Designing a minibinder against RecX

The target is the regulatory protein RecX from Alphaproteobacteria.

Target sequence: MPRYPNRKPRGRRPRKPLKPLDPARLEEFAVAYVARFATSAAKLEKYLLRKLRERGYTPDASENWLAEDAARASDEASLEAGRARIGELVERFVEKGYVDDDQFARSRAGSLLSRGYGARRIEQTLRHDGIAEEVRDAHAPQRAEARQAALALARKRRFGPFARGGPNGDIEDGLLPEDRDFAANEERRKLRDKQLAAMLRAGHEFADASAILDFRNEAEAEEWARGDDDA

Starting binder: DLRAALEDLSKLDPGDYYAAAVAFMSENGYNPSPNSPNYKEQLARQQEIDEAFKEATDILFEETGGSLFDDEDEEEELFDEEEE

Every structure and effect described here is computed, so each outcome reflects a model's prediction and not a laboratory measurement.

The first candidate changes the binder's Glu74 to Ala, and predicted binding stays about the same. Neither side chain at this loop position holds a steady contact with the target, so the charge seems dispensable. The starting design remains the parent, the design on which edits are made.

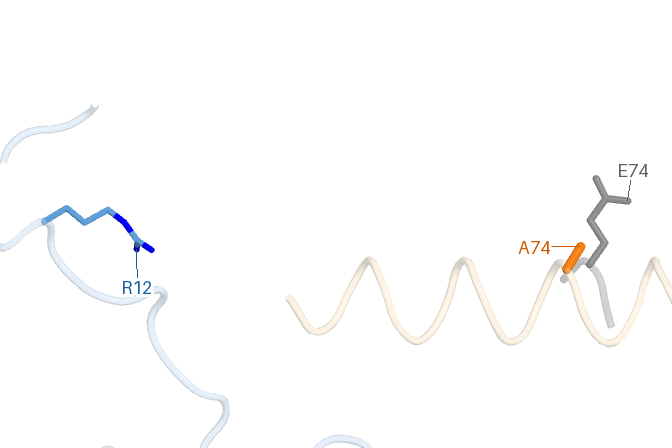
Glu74 to Ala near the target's Arg12, with the old side chain in gray, the new one in orange and the target in blue. Throughout, dashed lines are the polar contacts of just the one model drawn; the text follows the consensus of the predictions, so the two can differ.

Glu84 to Gly, at the tip of the binder's tail, also makes little predicted difference and is not kept. A salt bridge to the target's Arg55 disappears, while the binder's Lys54 and Thr57 pick up contacts with the target's Arg120, perhaps compensating.

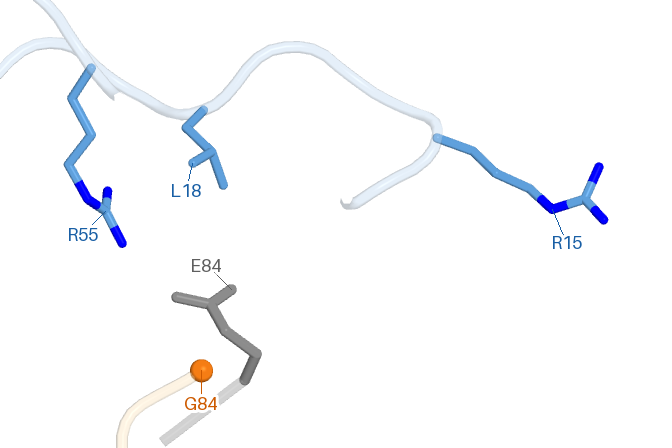
Glu84 to Gly, with the target's Arg15, Leu18 and Arg55.

Changing Tyr18 to Val and Glu77 to Ser is predicted to weaken binding severely. The model can no longer place the binder with confidence. In the parent, Tyr18 on helix 2 lies against the target's Ala197, Leu200 and Arg201, while Glu77, in the tail, has no lasting partner. Losing the broad aromatic ring is the likelier cause.

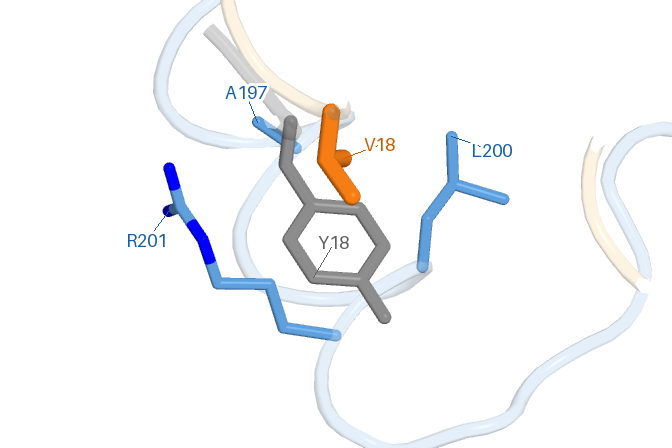
Tyr18 to Val, with the target's Ala197, Leu200 and Arg201.

Ser26 to Asp, on helix 2, is expected neither to help nor to hurt, and the parent stands. A hydrogen bond to the target's Asp193 gives way to two negative charges side by side. The contacts do not explain why this is tolerated.

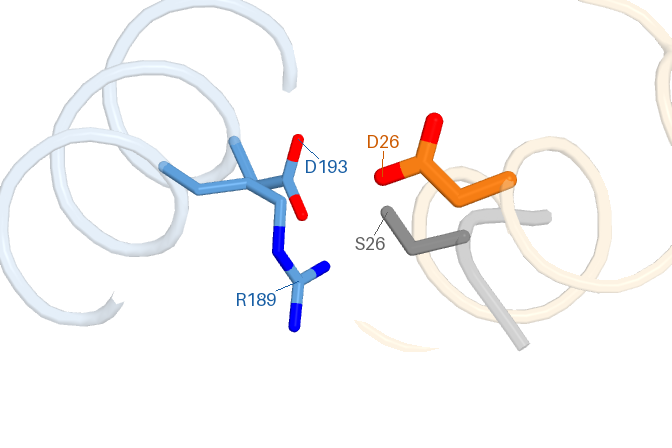
Ser26 to Asp, with the target's Arg189 and Asp193.

With Tyr18 to Gln and Asp50 to Glu, the candidate is far less likely to bind, by the model. No reliable arrangement emerges. The parent's Asp50, on helix 3, forms a salt bridge with the target's Arg120 and hydrogen bonds to the backbone of its Phe206 and Ala207. Either edit could be responsible, though Gln is a poor stand-in for a flat ring.

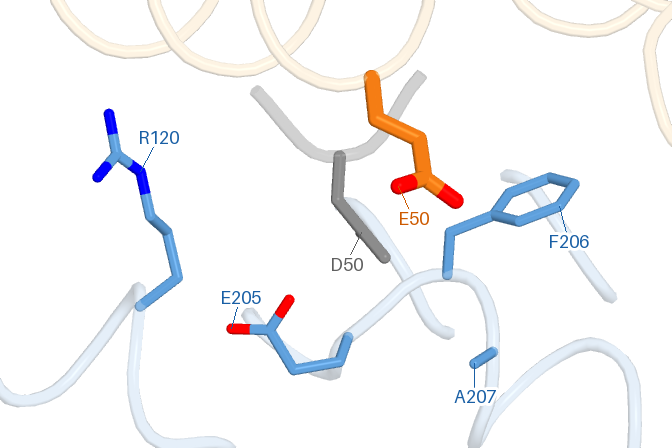
Asp50 to Glu, with the target's Arg120, Glu205, Phe206 and Ala207.

Tyr18 to Ser with Glu77 to His is predicted to destabilize the complex greatly. The binder's position again becomes uncertain. Ser is probably too small and polar to cover the target's Ala197 and Leu200, and Glu77 has no steady contact to lose.

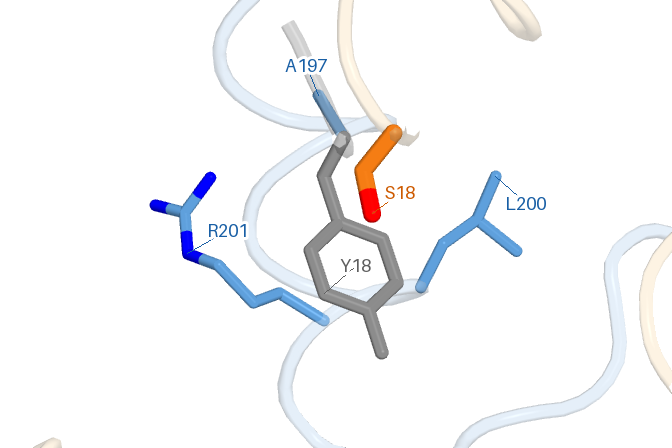
Tyr18 to Ser, with the target's Ala197, Leu200 and Arg201.

Pairing Tyr18 to Ser with Glu84 to Asp is expected to hurt badly, too, and leaves no trustworthy model of the complex. Since even Gly is tolerated at position 84, suspicion falls on the loss of Tyr18, the common thread in every such collapse so far.

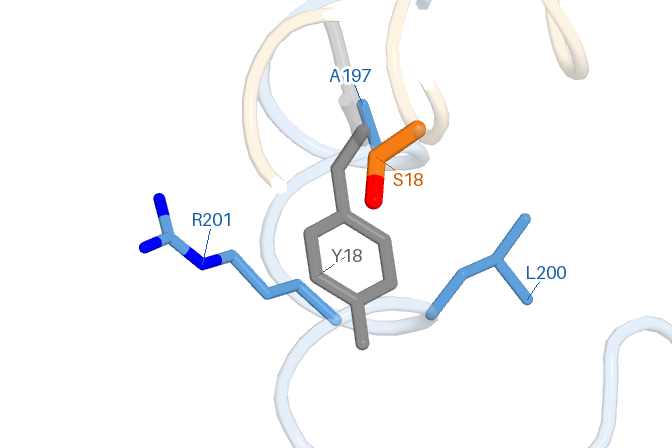
Tyr18 to Ser in this pairing, with the target's Ala197, Leu200 and Arg201.

The next candidate combines Tyr30 to Ser with Lys54 to Glu and is predicted to weaken binding. Tyr30, in the loop after helix 2, grazes the target's Phe206, and Ser loses that touch. Position 54 on helix 3 only brushes the target's Arg120 either way. The binder's Asn31 also loses its hydrogen bond to the target's Asp193, hinting at a disturbed loop. The parent is unchanged.

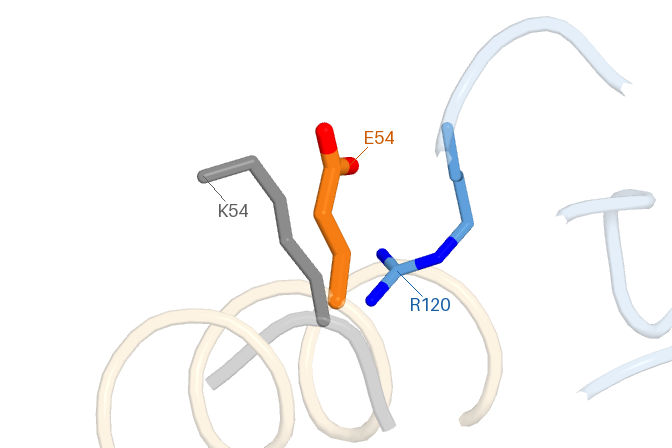
Lys54 to Glu, with the target's Arg120.

Asp71 to Leu and Leu78 to Glu, both in the tail, are together expected to help, and this candidate becomes the parent. Asp71 skims the target's Arg115, and Leu extends that light contact to its Arg108 and Leu112. Position 78 has no steady partner before or after. Such faint contacts explain little, and neither edit can be credited alone.

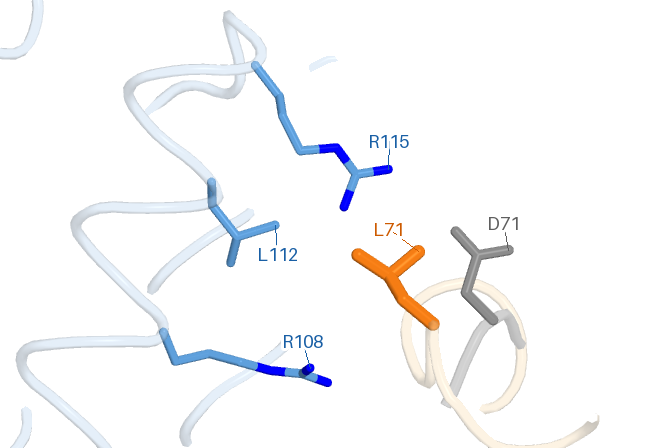
Asp71 to Leu, with the target's Arg108, Leu112 and Arg115.

Gln46 to Tyr with Leu71 to Phe makes binding less likely, by the model, so both are dropped. On helix 3, Gln46 rests against the target's Phe206 and Ala207, whereas Tyr only grazes its Ser210. Phe71 loses the light contacts of Leu. The bulkier rings apparently find no snug fit.

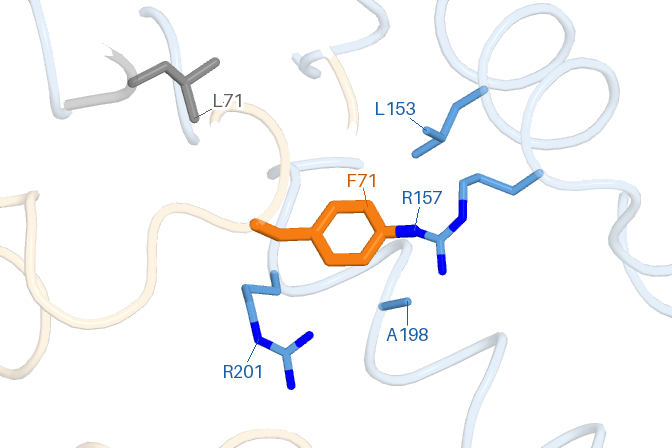
Leu71 to Phe, with the old binder laid onto the new pose and the target's Leu153, Arg157, Ala198 and Arg201 drawn.

Ser26 to Arg is predicted to strengthen binding and is carried forward. The hydrogen bond to the target's Asp193 becomes a salt bridge, and the long side chain lies along the target's Arg189 despite their like charges. The binder's Asp16 also gains a salt bridge to the target's Arg201. Since Asp26 was tolerated, the gain may owe as much to reach and these wider adjustments as to charge.

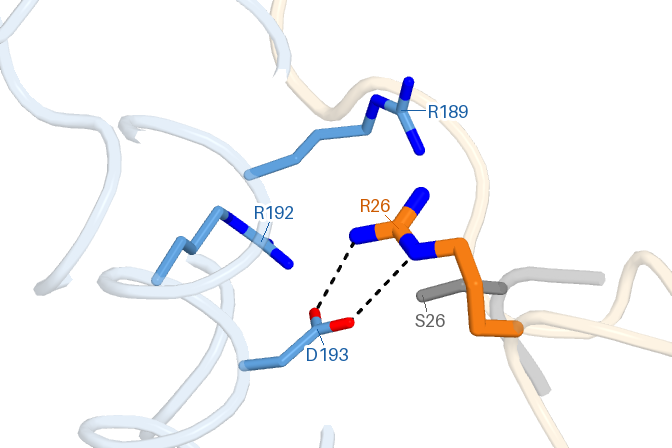
Ser26 to Arg, with the target's Arg189, Arg192 and Asp193.

Thr57 to Asp, on helix 3, leaves predicted binding about level and is not adopted. Thr lightly touches the target's Arg120 and Gln124, while Asp forms a salt bridge with Arg120. The binder shifts, however, and its Asp16 loses the target's Arg201, so one bridge may simply pay for another.

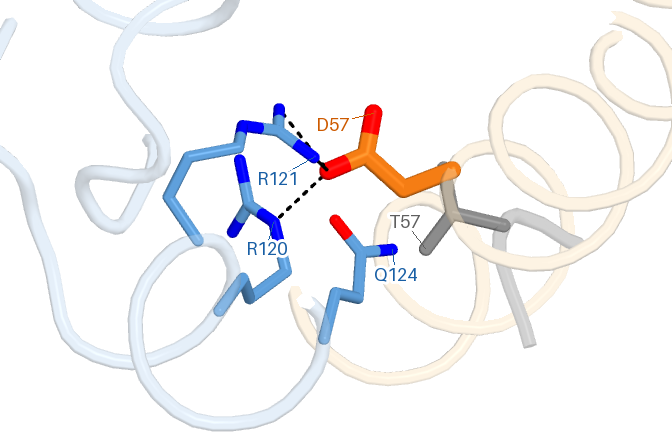
Thr57 to Asp, with the target's Arg120, Arg121 and Gln124.

Arg26 to Met together with Phe69 to Trp is predicted to destabilize the complex, and the parent stays. Met gives up the salt bridge to the target's Asp193 and leans on its Phe206 instead. In the tail, Trp69 adds a hydrogen bond to the target's Gln124, which Phe already touches. The binder moves and its Asp16 bridge breaks, so the lost charge pairs plausibly outweigh the new contacts.

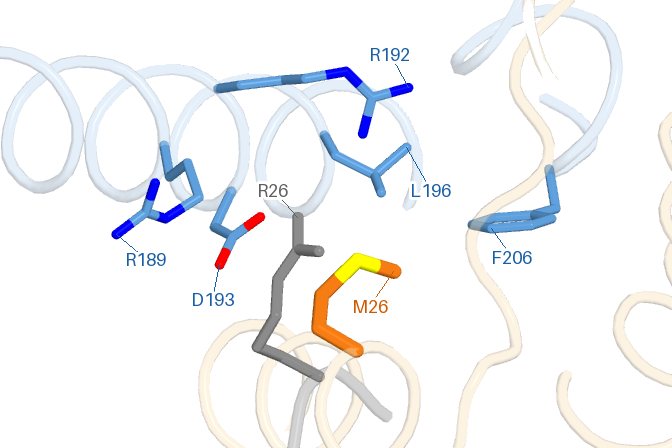
Arg26 to Met, with the target's Arg189, Arg192, Asp193, Leu196 and Phe206.

Asp50 to Glu with Leu71 to Asp is expected to help, and becomes the new parent. Glu50 stays against the target's Phe206 but gives up the backbone hydrogen bonds and no longer crowds the target's negative Glu205. Position 71, back to its original residue, lets go of the target's Arg121, Gln124, Thr125 and His128. The binder resettles, with its Tyr30 and Phe53 now against Phe206. That repacking may explain the gain, though the edits cannot be separated. Tolerance of Glu50 here also points to Tyr18 as the cause of the earlier collapse.

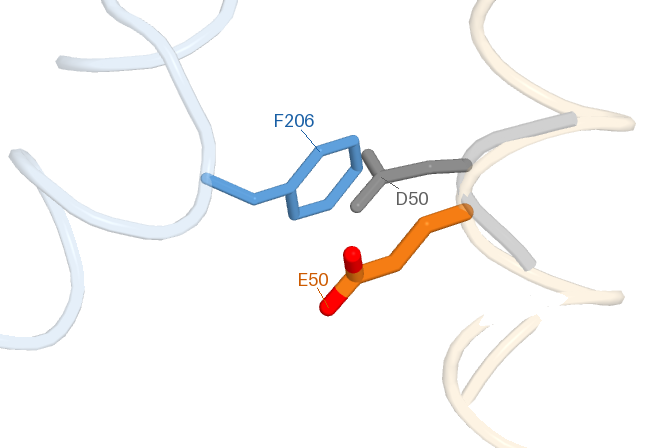
Asp50 to Glu, with the old binder laid onto the new pose and the target's Phe206 drawn.

A candidate with Leu2 to Asp and Lys54 to Glu is much less likely to bind, by the model. Lys54 now forms a salt bridge with the target's Glu205 and lies against its Arg120 and Phe206. Glu bridges to Arg120 but puts like charges together at Glu205, and the binder shifts, taking its Phe53 off Phe206. Position 2 has no steady target contact, though Asp there might unsettle helix 1. Neither edit is kept.

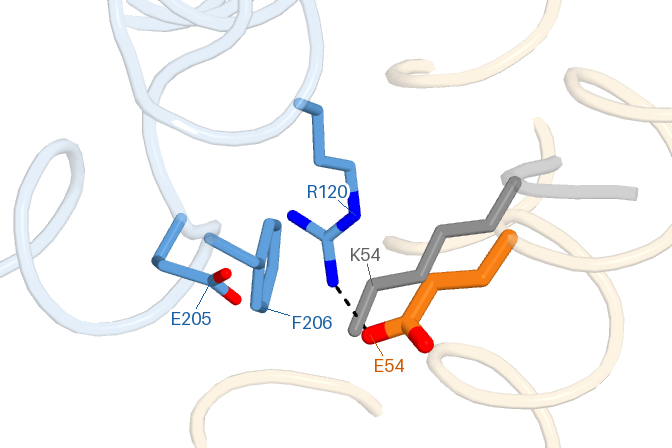
Lys54 to Glu, with the target's Arg120, Glu205 and Phe206.

Thr57 to Asp and Glu84 to Gly are jointly predicted to weaken binding, although each was neutral on an earlier parent. Asp57 trades a hydrogen bond to the target's Arg120 for salt bridges to its Arg120 and Arg121. Meanwhile, Gly84 forfeits the bridge to the target's Arg55, and the binder's Asp16 loses the target's Arg201. Those losses may dominate, and the parent holds.

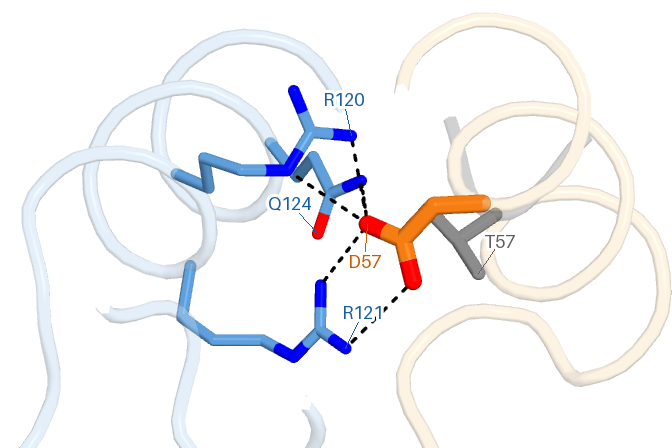
Thr57 to Asp, with the target's Arg120, Arg121 and Gln124.

Phe69 to Tyr with Asp70 to Gly has no clear effect on predicted binding and is set aside. Tyr keeps the ring against the target's Arg121 and adds a hydrogen bond to its Gln124, while position 70 has no steady partner either way. Loss of the binder's Asp16 bridge may offset the new bond.

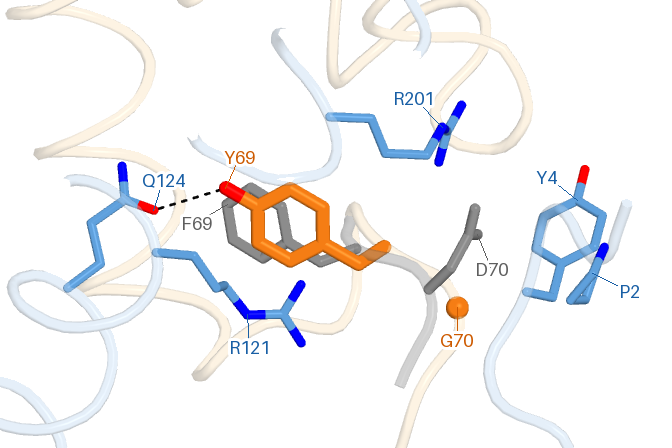
Phe69 to Tyr and Asp70 to Gly, with the target's Pro2, Tyr4, Arg121, Gln124 and Arg201.

Asp16 to Gly with Phe61 to Tyr is expected to hurt, so the parent is retained. Gly, in the loop before helix 2, cannot bridge to the target's Arg201. On helix 3, Phe61 nestles among the target's Arg121, Gln124, Thr125 and His128, but Tyr only skims Gln124 as the binder shifts. The added hydroxyl may not fit, though either edit could contribute.

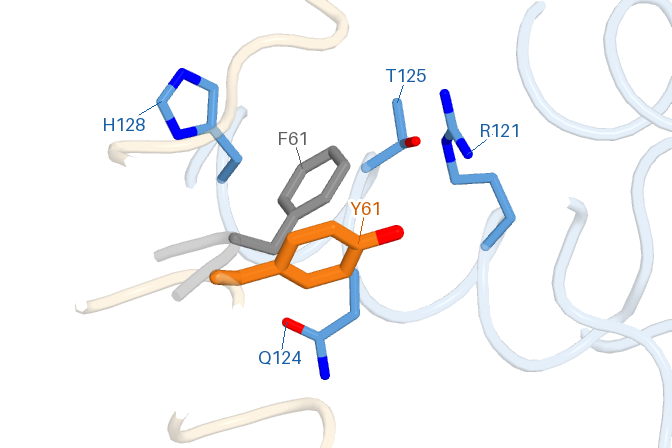
Phe61 to Tyr, with the target's Arg121, Gln124, Thr125 and His128.

The best design overall comes from the Asp50 to Glu and Leu71 to Asp candidate. It differs from the start by Ser26 to Arg, Asp50 to Glu and Leu78 to Glu, and is predicted to bind far better, with a confidently modelled interface.

Final binder: DLRAALEDLSKLDPGDYYAAAVAFMRENGYNPSPNSPNYKEQLARQQEIEEAFKEATDILFEETGGSLFDDEDEEEEEFDEEEE

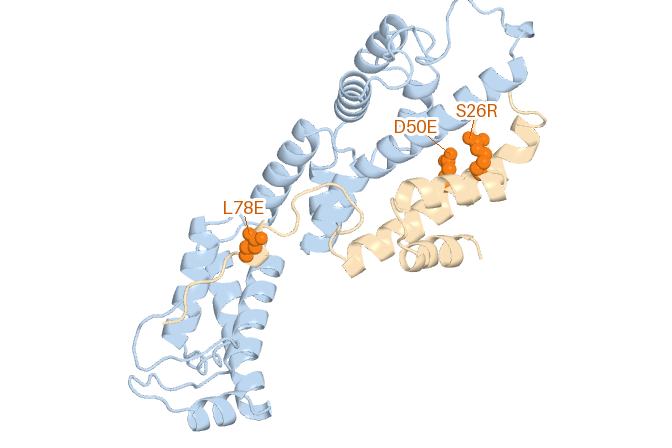
The final complex, with the target in pale blue, the binder in pale orange and side chains that differ from the start as orange spheres.

The predictions favor a binder that covers the target's surface around Ala197, Leu200 and Phe206 with aromatic and other nonpolar side chains. Binder Tyr18 looks most important, joined by Val22, Met25, Tyr30 and Phe53, with Glu50 also resting on Phe206. Binder Phe61 covers the patch around the target's Gln124, and either Phe or Tyr suits position 69.

Around this core, the model favors matched charges: binder Arg26 against the target's Asp193, Lys54 against its Glu205, Asp16 against its Arg201 and Asp58 against its Arg120. The acidic tail meets the target's Arg115, Lys43, Arg50, Lys51 and Arg55, and binder Phe79 sits by the target's Tyr33, Phe37 and Tyr47, although several of these contacts go untested.

The predictions argue most strongly against smaller or polar replacements for Tyr18. Glu54, Tyr46, Tyr61 and Phe71 also look unfavorable, though each appears only alongside another edit. An extra salt bridge, as with Asp57, brings no predicted gain when contacts elsewhere are lost.